The binder covered a surface made mostly of loops, with short stretches of helix, on a (2Fe-2S)-binding protein from the Terrabacteria group. The binder was a nanobody of 112 residues. The structures and binding outcomes described here all came from a predictive model, and none was measured.

Target sequence: MATIIAEGKTFEAADGTRLVNAIEDAGIDILHRCGGNARCTTCRVTFNSGEPTSFHPREKAKLESSDNVGNFRLSCHILCEGTMDVNVRQTMAGTGLDDPGSRPSDEIPADD

Starting nanobody: EVQLVESGGGLVQAGGSLRLSCVASGIIIGDDLMAWYRQPPGNERDWVATILGDKRNYADSVKGRFTVSRDNAKNTLYLQMNSLEPEDTATYYCWDGDNDIWGQGTLVTVSS

Computed backbone of the complex, before any changes:
Amino acid sequence: MATIIAEGKTFEAADGTRLVNAIEDAGIDILHRCGGNARCTTCRVTFNSGEPTSFHPREKAKLESSDNVGNFRLSCHILCEGTMDVNVRQTMAGTGLDDPGSRPSDEIPADD
Amino acid sequence: EVQLVESGGGLVQAGGSLRLSCVASGIIIGDDLMAWYRQPPGNERDWVATILGDKRNYADSVKGRFTVSRDNAKNTLYLQMNSLEPEDTATYYCWDGDNDIWGQGTLVTVSS
Repeated sequence: MATIIAEGKTFEAADGTRLVNAIEDAGIDILHRCGGNARCTTCRVTFNSGEPTSFHPREKAKLESSDNVGNFRLSCHILCEGTMDVNVRQTMAGTGLDDPGSRPSDEIPADD
Repeated sequence: EVQLVESGGGLVQAGGSLRLSCVASGIIIGDDLMAWYRQPPGNERDWVATILGDKRNYADSVKGRFTVSRDNAKNTLYLQMNSLEPEDTATYYCWDGDNDIWGQGTLVTVSS
């Protein structure tokens, strides 16, 4: 089990759960406009602690192409582990949207 | 380099109209999540309007008076502001939510 701290809430998620899905399941209105495929950055988070040292190749490519390496991480390509304390950077409330995008699949897509 | 550049701000009498433009360079805004925010003097930045595909959403304070649109051939986002009130005085910012890119802002001053 992983422990996630986000938006003043503390909750548990199974190890290997996509971070974006754990956050949404906790009732936080995080955006994931592209459906968890790293084609947008709306699932962006920053870490207070527990940031993984590695990047999924799709996440890295999107951060590079948008000039955002070091600015935030894409929670759709981060798997829950240990204790992760994050800040959610974009939400439905903050943008006036009533739909966060398609629910990301349970697993990061295997194929590039 | 990737930039959003706002223009069209200025001084206008109450009841008047202005059209703000936000021209993107170094990136194609296409069907990106785009929004306008404003920062009144001495206050926090507030959400104004969001466009995503065919959907347009507005803060209650501007609904019926402001219209957000985009022209993809010109890679440009617009905000048409009608029936302006002194309370609309603010620096207006364009935002690409898919890439987390902000413009530098354009000042709108509405005099009574």

Residues are numbered sequentially along each chain, not by an antibody scheme. One part of the target's surface ran from G94 to D98 and faced the nanobody's framework, CDR1 and CDR2. Another, including C40, T41, R44, K62 and S66, faced CDR3, and both CDR2 and CDR3 reached the target's R33. Each mutant was compared with the template, the best design up to that point, beginning with the starting nanobody.

## Mutant 1: position 57

Changing N to Y at position 57, in CDR2, made computed binding go up. The asparagine had only grazed the target's G96 and L97. Tyrosine lay against the target's G96, L97 and D98 and hydrogen-bonded to that aspartate, probably because its ring offered both reach and a polar tip. This mutant became the template.

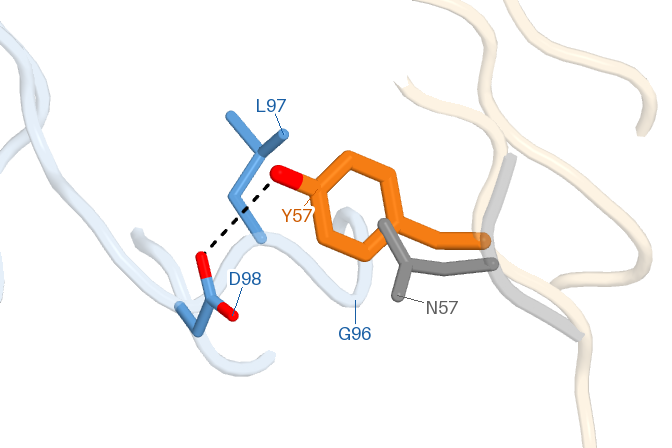
N to Y at position 57 beside the target's G96, L97 and D98, with the old side chain gray, the new one orange and target residues blue. The close-ups each come from a single predicted structure, whose polar contacts are dashed; the text goes by what most predictions agree on, which may be fewer bonds.

## Mutant 2: position 33

The change of L to D at position 33, in CDR1, was strongly disfavored by the calculation. Leucine had rested against the target's L97, and with aspartate the model could not place the binder reliably. A charge was presumably a poor substitute in this hydrophobic contact.

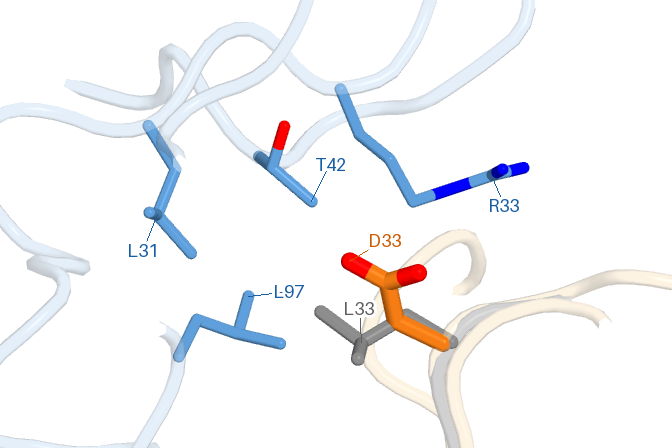
L to D at position 33, laid onto the template's pose, with the target's L31, R33, T42 and L97.

## Mutant 3: position 98

With D to H at position 98, in CDR3, the nanobody was less likely to bind, by the model. Histidine kept the backbone hydrogen bonds to the target's T41 and the packing on C40. However, the salt bridge to the target's R33 disappeared, as did packing on that arginine from binder positions 98 and 52, suggesting that the negative charge mattered.

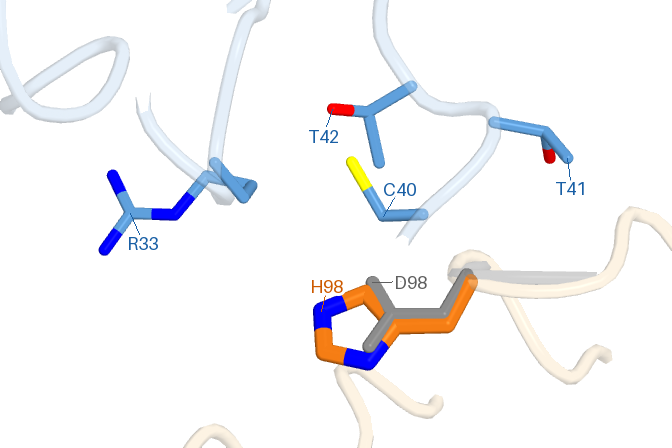
D to H at position 98, with the target's R33, C40, T41 and T42.

## Mutant 4: position 33

Replacing L with V at position 33 gave a poorer predicted binder. Valine still touched the target's L97 and also reached R33, so the contacts did not explain the decline. Its shorter, branched side chain may have fitted less snugly.

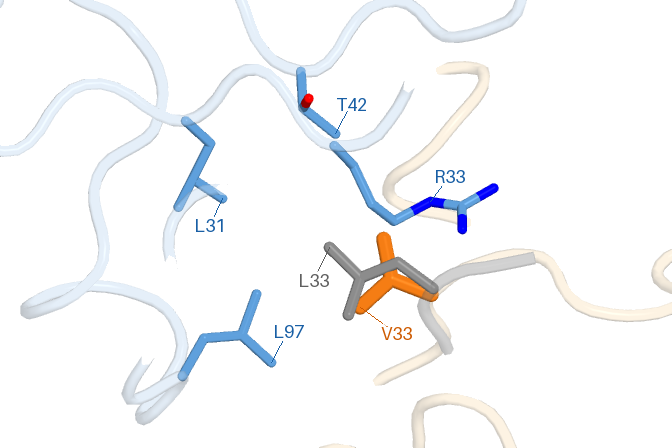
L to V at position 33, with the target's L31, R33, T42 and L97.

## Mutant 5: positions 98 and 99

Computed binding went down sharply with D to V at position 98 and N to I at position 99. No dependable complex emerged. The hydrophobic replacements could supply neither the aspartate's salt bridge to the target's R33 nor the asparagine's hydrogen bond to K62, although the effects of the two changes could not be separated.

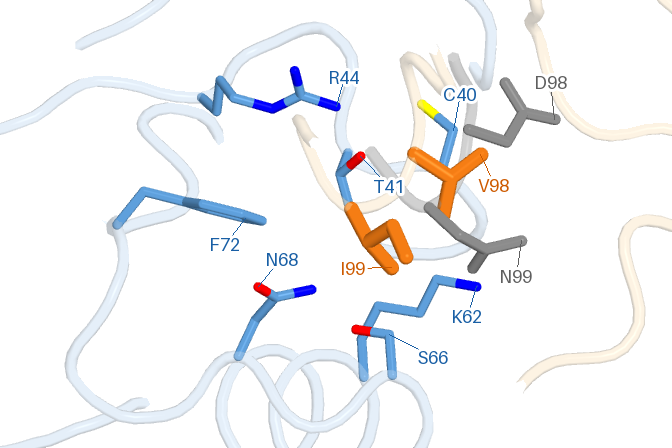
D to V at position 98 and N to I at position 99, with the target's C40, T41, R44, K62, S66, N68 and F72.

## Mutant 6: position 33

Changing L to K at position 33 was computed to be very unfavorable. As with aspartate, the binder's placement became uncertain. Since charges of both signs had fared much worse than valine, the position beside the target's L97 seemed to need a nonpolar side chain.

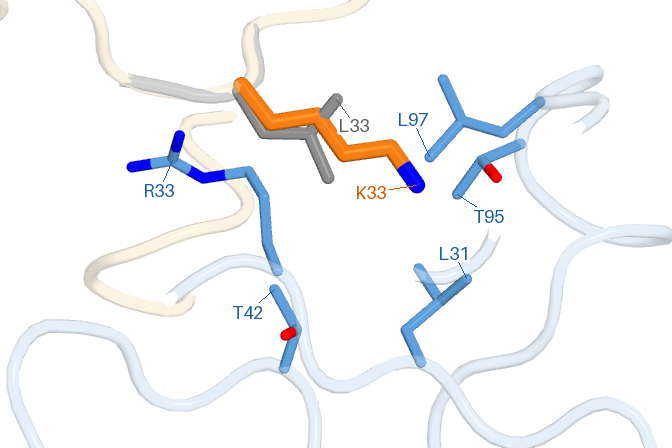
L to K at position 33, laid onto the template's pose, with the target's L31, R33, T42, T95 and L97.

## Mutant 7: position 31

The calculation disfavored D to G at position 31, in CDR1. Aspartate had only brushed the target's R33, and glycine made no lasting contact. Elsewhere, the binder's D98 lost its salt bridge and packing with R33, and its N99 came away from the target's S66. Glycine may have loosened the loop, or removed a helpful charge near the arginine.

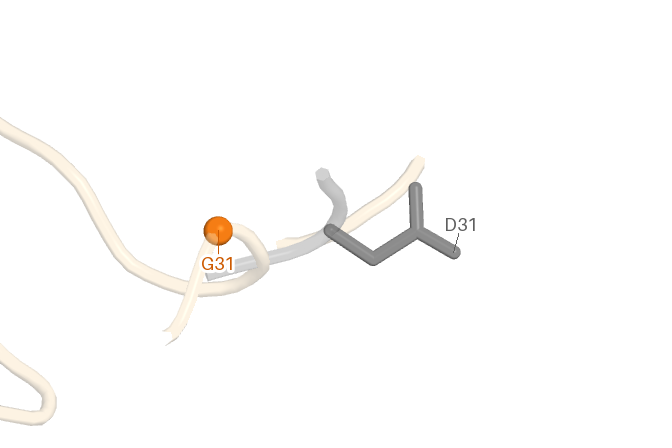
D to G at position 31, with the old binder laid onto the new pose and no target residue near enough to draw.

## Mutant 8: position 53

Computed binding was essentially unchanged by G to D at position 53, in CDR2. Neither residue made sustained contact with the target, which probably explained the indifference. The template kept its glycine.

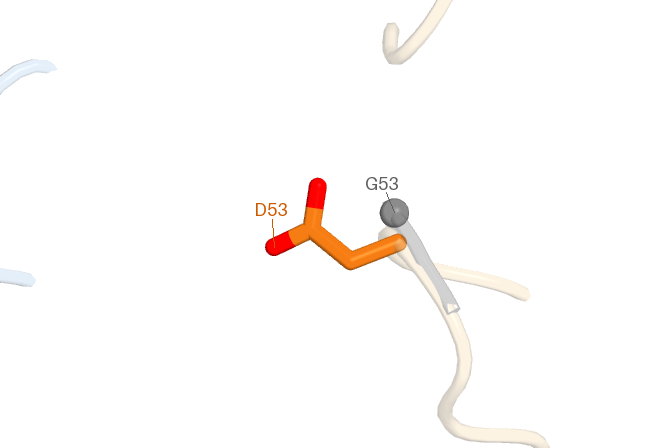
G to D at position 53, with no target residue near enough to draw.

## Mutant 9: positions 32 and 99

Together, D to V at position 32 and N to D at position 99 gave a better predicted binder. Position 32, in CDR1, only skimmed the target's R33 before and after. At position 99, the hydrogen bond to the target's K62 became a salt bridge, while contacts with S66 and N68 remained. The binder's D31 gained a backbone hydrogen bond to R33, and its D98 stopped packing on R33 but kept the salt bridge.

The new charge pair was a plausible cause, but neither change was tried alone. Both entered the template.

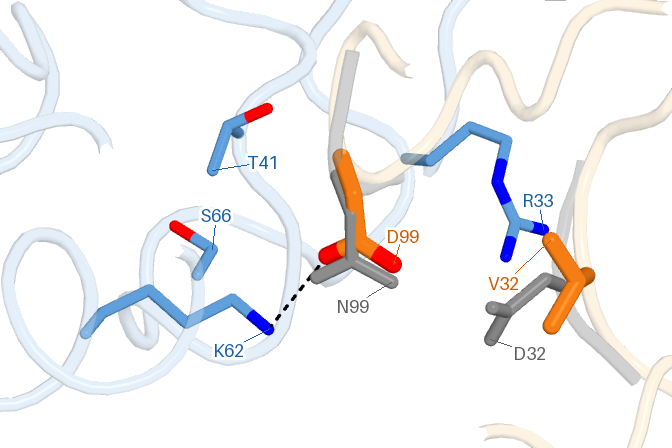
D to V at position 32 and N to D at position 99, with the target's R33, T41, K62 and S66.

## Mutant 10: positions 52 and 99

Pairing L to F at position 52 with D to W at position 99 left the nanobody far less likely to bind, by the model. The CDR2 leucine had packed on the target's R33 and L97, and the aspartate had paired with K62. The mutant had no trustworthy pose, so crowding by either ring and loss of the charge were all possible causes.

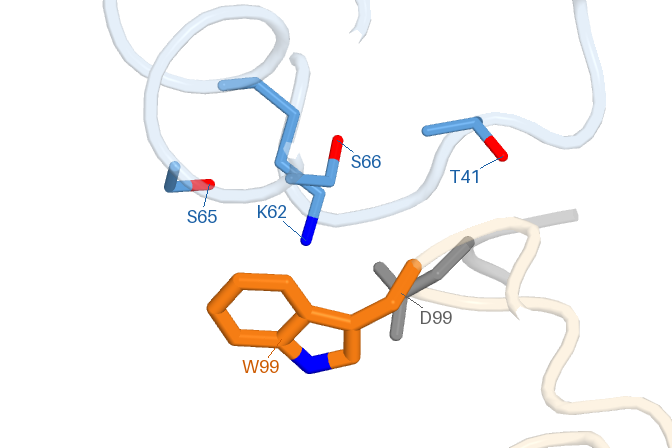
D to W at position 99, with the target's T41, K62, S65 and S66.

## Mutant 11: position 99

On its own, D to H at position 99 made computed binding go down. Histidine formed a hydrogen bond to the target's K62 in place of the salt bridge and lost the contacts with S66 and N68. A compact, acidic residue appeared to suit this spot better.

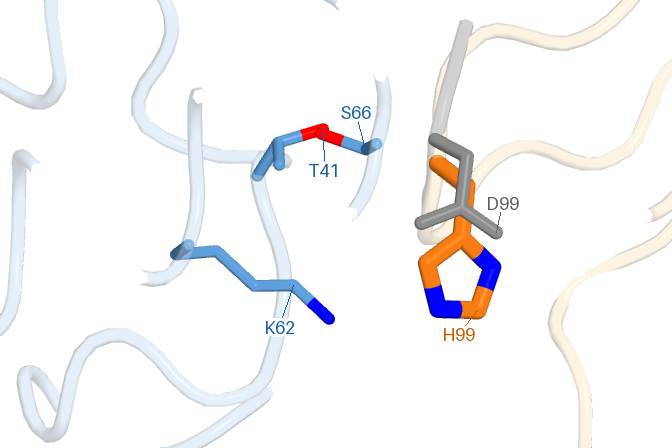
D to H at position 99, with the target's T41, K62 and S66.

## Mutant 12: position 98

The change of D to F at position 98 was computed to be unfavorable. The ring packed on the target's R33, C40 and T42, and the backbone bonds to T41 survived. Yet the salt bridge was gone, and binder residues D31, L33 and L52 all lost their hold on R33. Extra packing apparently could not replace the charge.

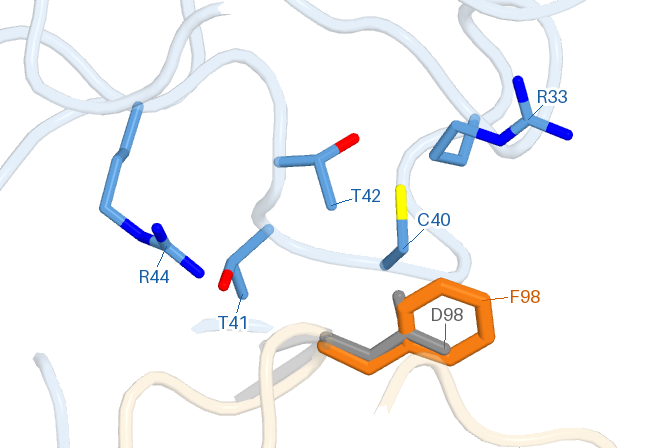
D to F at position 98, with the target's R33, C40, T41, T42 and R44.

## Mutant 13: position 31

The calculation favored D to E at position 31. Both residues hydrogen-bonded to the target's R33 through their backbone, so the contacts offered no explanation for the gain. Glutamate preserved the negative charge on a longer side chain, and it was carried into the template.

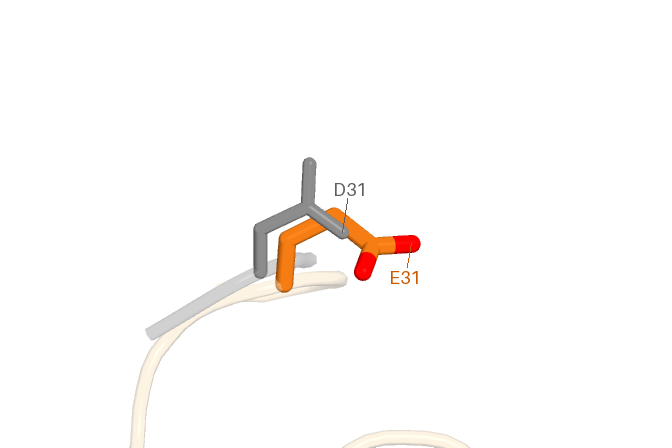
D to E at position 31, with no target residue near enough to draw.

## Mutant 14: positions 52 and 98

A much poorer predicted binder resulted from L to I at position 52 with D to R at position 98. Isoleucine hardly reached the target's R33 and L97. Arginine made backbone hydrogen bonds to the target's T41 and R44 but lost the salt bridge and the packing on C40, while the binder's E31 and L33 let go of R33. Repulsion between arginines was a likely contributor, though looser packing at position 52 may also have mattered.

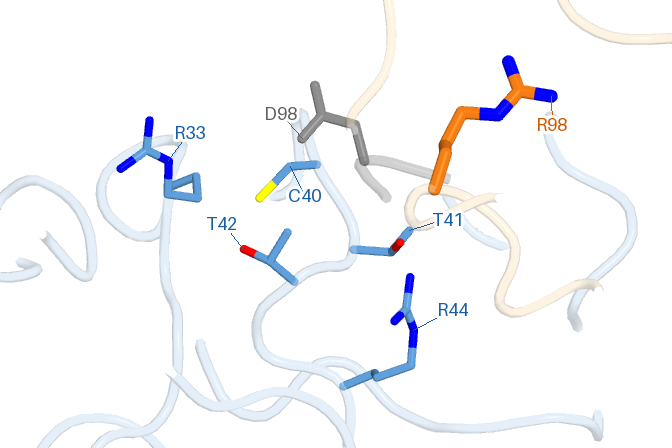
D to R at position 98, with the target's R33, C40, T41, T42 and R44.

## Mutant 15: position 97

Changing G to F at position 97, in CDR3, sent computed binding steeply down. Glycine's backbone had hydrogen-bonded to the target's R44, and the model found no convincing arrangement with phenylalanine. There may have been no room for a ring, or the loop may have needed glycine's conformational freedom.

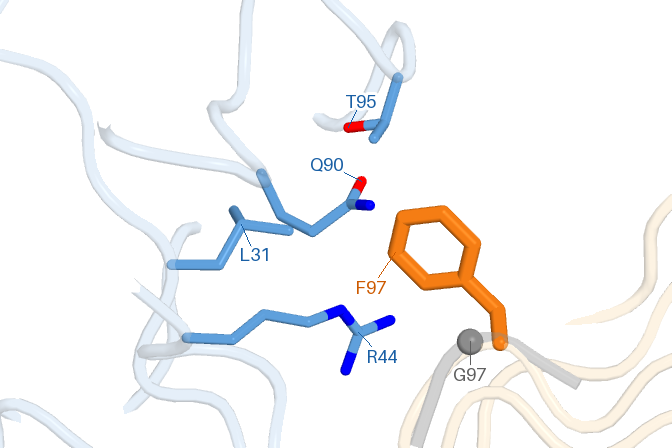
G to F at position 97, with the target's L31, R44, Q90 and T95.

## Mutant 16: positions 33 and 99

The combination of L to K at position 33 and D to N at position 99 was heavily disfavored by the calculation. The binder could not be docked with confidence. Lysine replaced a leucine that packed on the target's R33 and L97, and asparagine removed the charge facing K62. Lysine alone had had a similar effect in mutant 6, whereas earlier templates had tolerated asparagine, so lysine was the likelier cause.

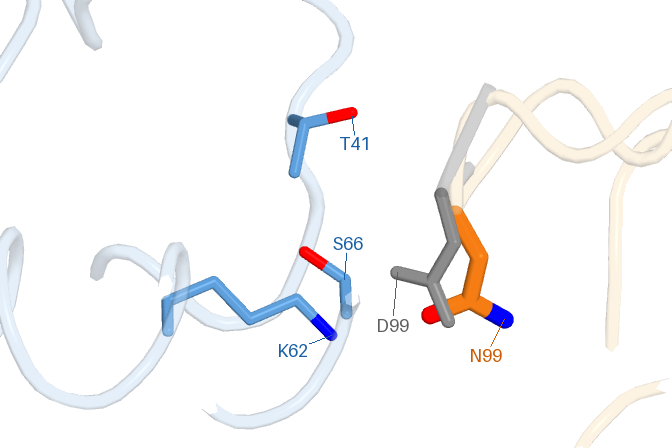
D to N at position 99, laid onto the template's pose, with the target's T41, K62 and S66.

## Mutant 17: position 98

With D to A at position 98, binding was much less likely, by the model. Alanine retained only a backbone hydrogen bond to the target's T41, and the binder's E31, L33 and L52 lost contact with R33. A new salt bridge from the binder's D100 to the target's R44 did not compensate. Histidine and phenylalanine had cost less, perhaps because they still packed on C40.

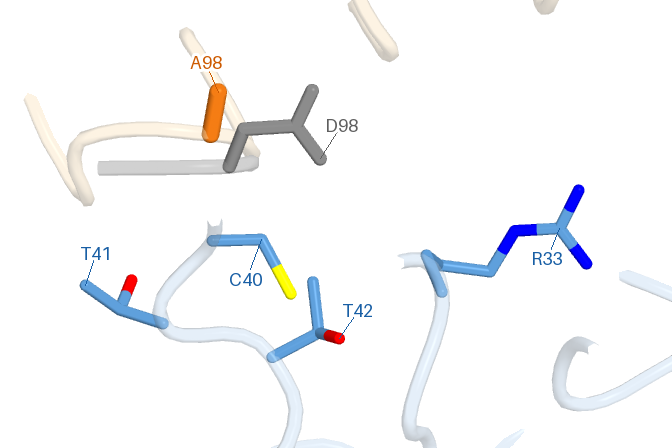
D to A at position 98, with the target's R33, C40, T41 and T42.

## Mutant 18: position 57

Changing Y to N at position 57 was computed to be strongly unfavorable. Asparagine packed only on the target's G96, giving up the contacts with the target's L97 and D98, and the binder's L52 also slipped off L97. This reversal of mutant 1 suggested that tyrosine supported neighboring packing as well as making its own.

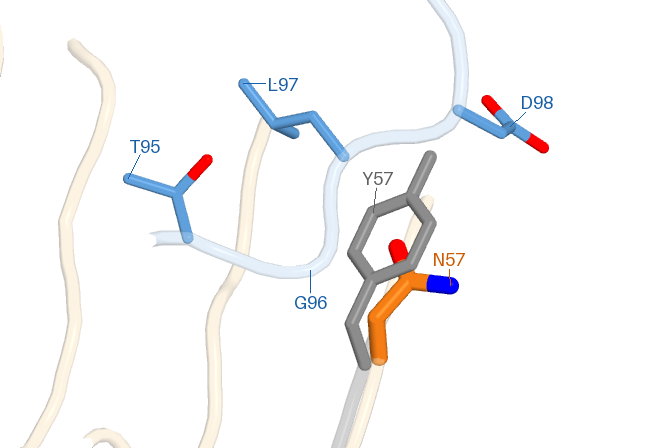
Y to N at position 57, with the target's T95, G96, L97 and D98.

## The final design

Mutant 13 was the best design overall, a far better predicted binder than the starting nanobody, with a confidently modelled interface. It differed from the start by E31, V32, Y57 and D99.

Final nanobody: EVQLVESGGGLVQAGGSLRLSCVASGIIIGEVLMAWYRQPPGNERDWVATILGDKRYYADSVKGRFTVSRDNAKNTLYLQMNSLEPEDTATYYCWDGDDDIWGQGTLVTVSS

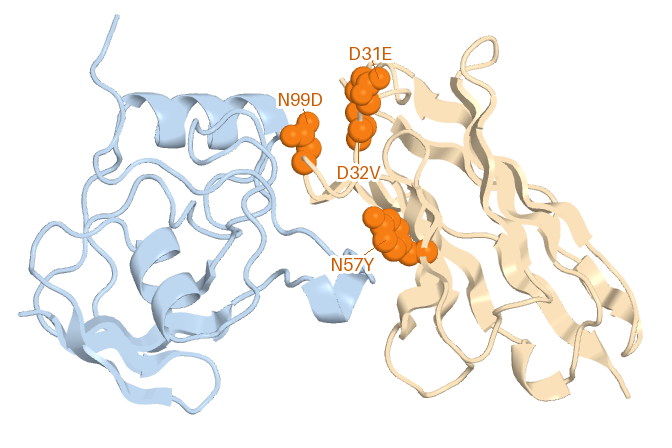
The final complex, with the target pale blue, the binder pale orange and the side chains that differ from the start as orange spheres.

## What the target wants

Along the target's G94 to D98 stretch, the predictions favored hydrophobic packing edged with hydrogen bonds: leucine at binder position 33 against L97, and tyrosine at 57 reaching the target's D98. The binder's L52 also packed here, but was only ever changed alongside another position. Its Y37, W47, T50 and W95 contacted the target's G94 or T95, and its D100 lay on R44 and F72, though none of these was varied.

Near the target's basic residues, the predictions favored acidic side chains: aspartate at binder position 98 for R33, aspartate at 99 for K62, and glutamate at 31, whose backbone met R33. Glycine was preferred to phenylalanine at binder position 97, beside R44. By the model, the things to avoid were a charge or a shorter side chain at 33, glycine at 31, asparagine at 57, a bulky ring at 97 or 99 and, most consistently, loss of the aspartate at 98.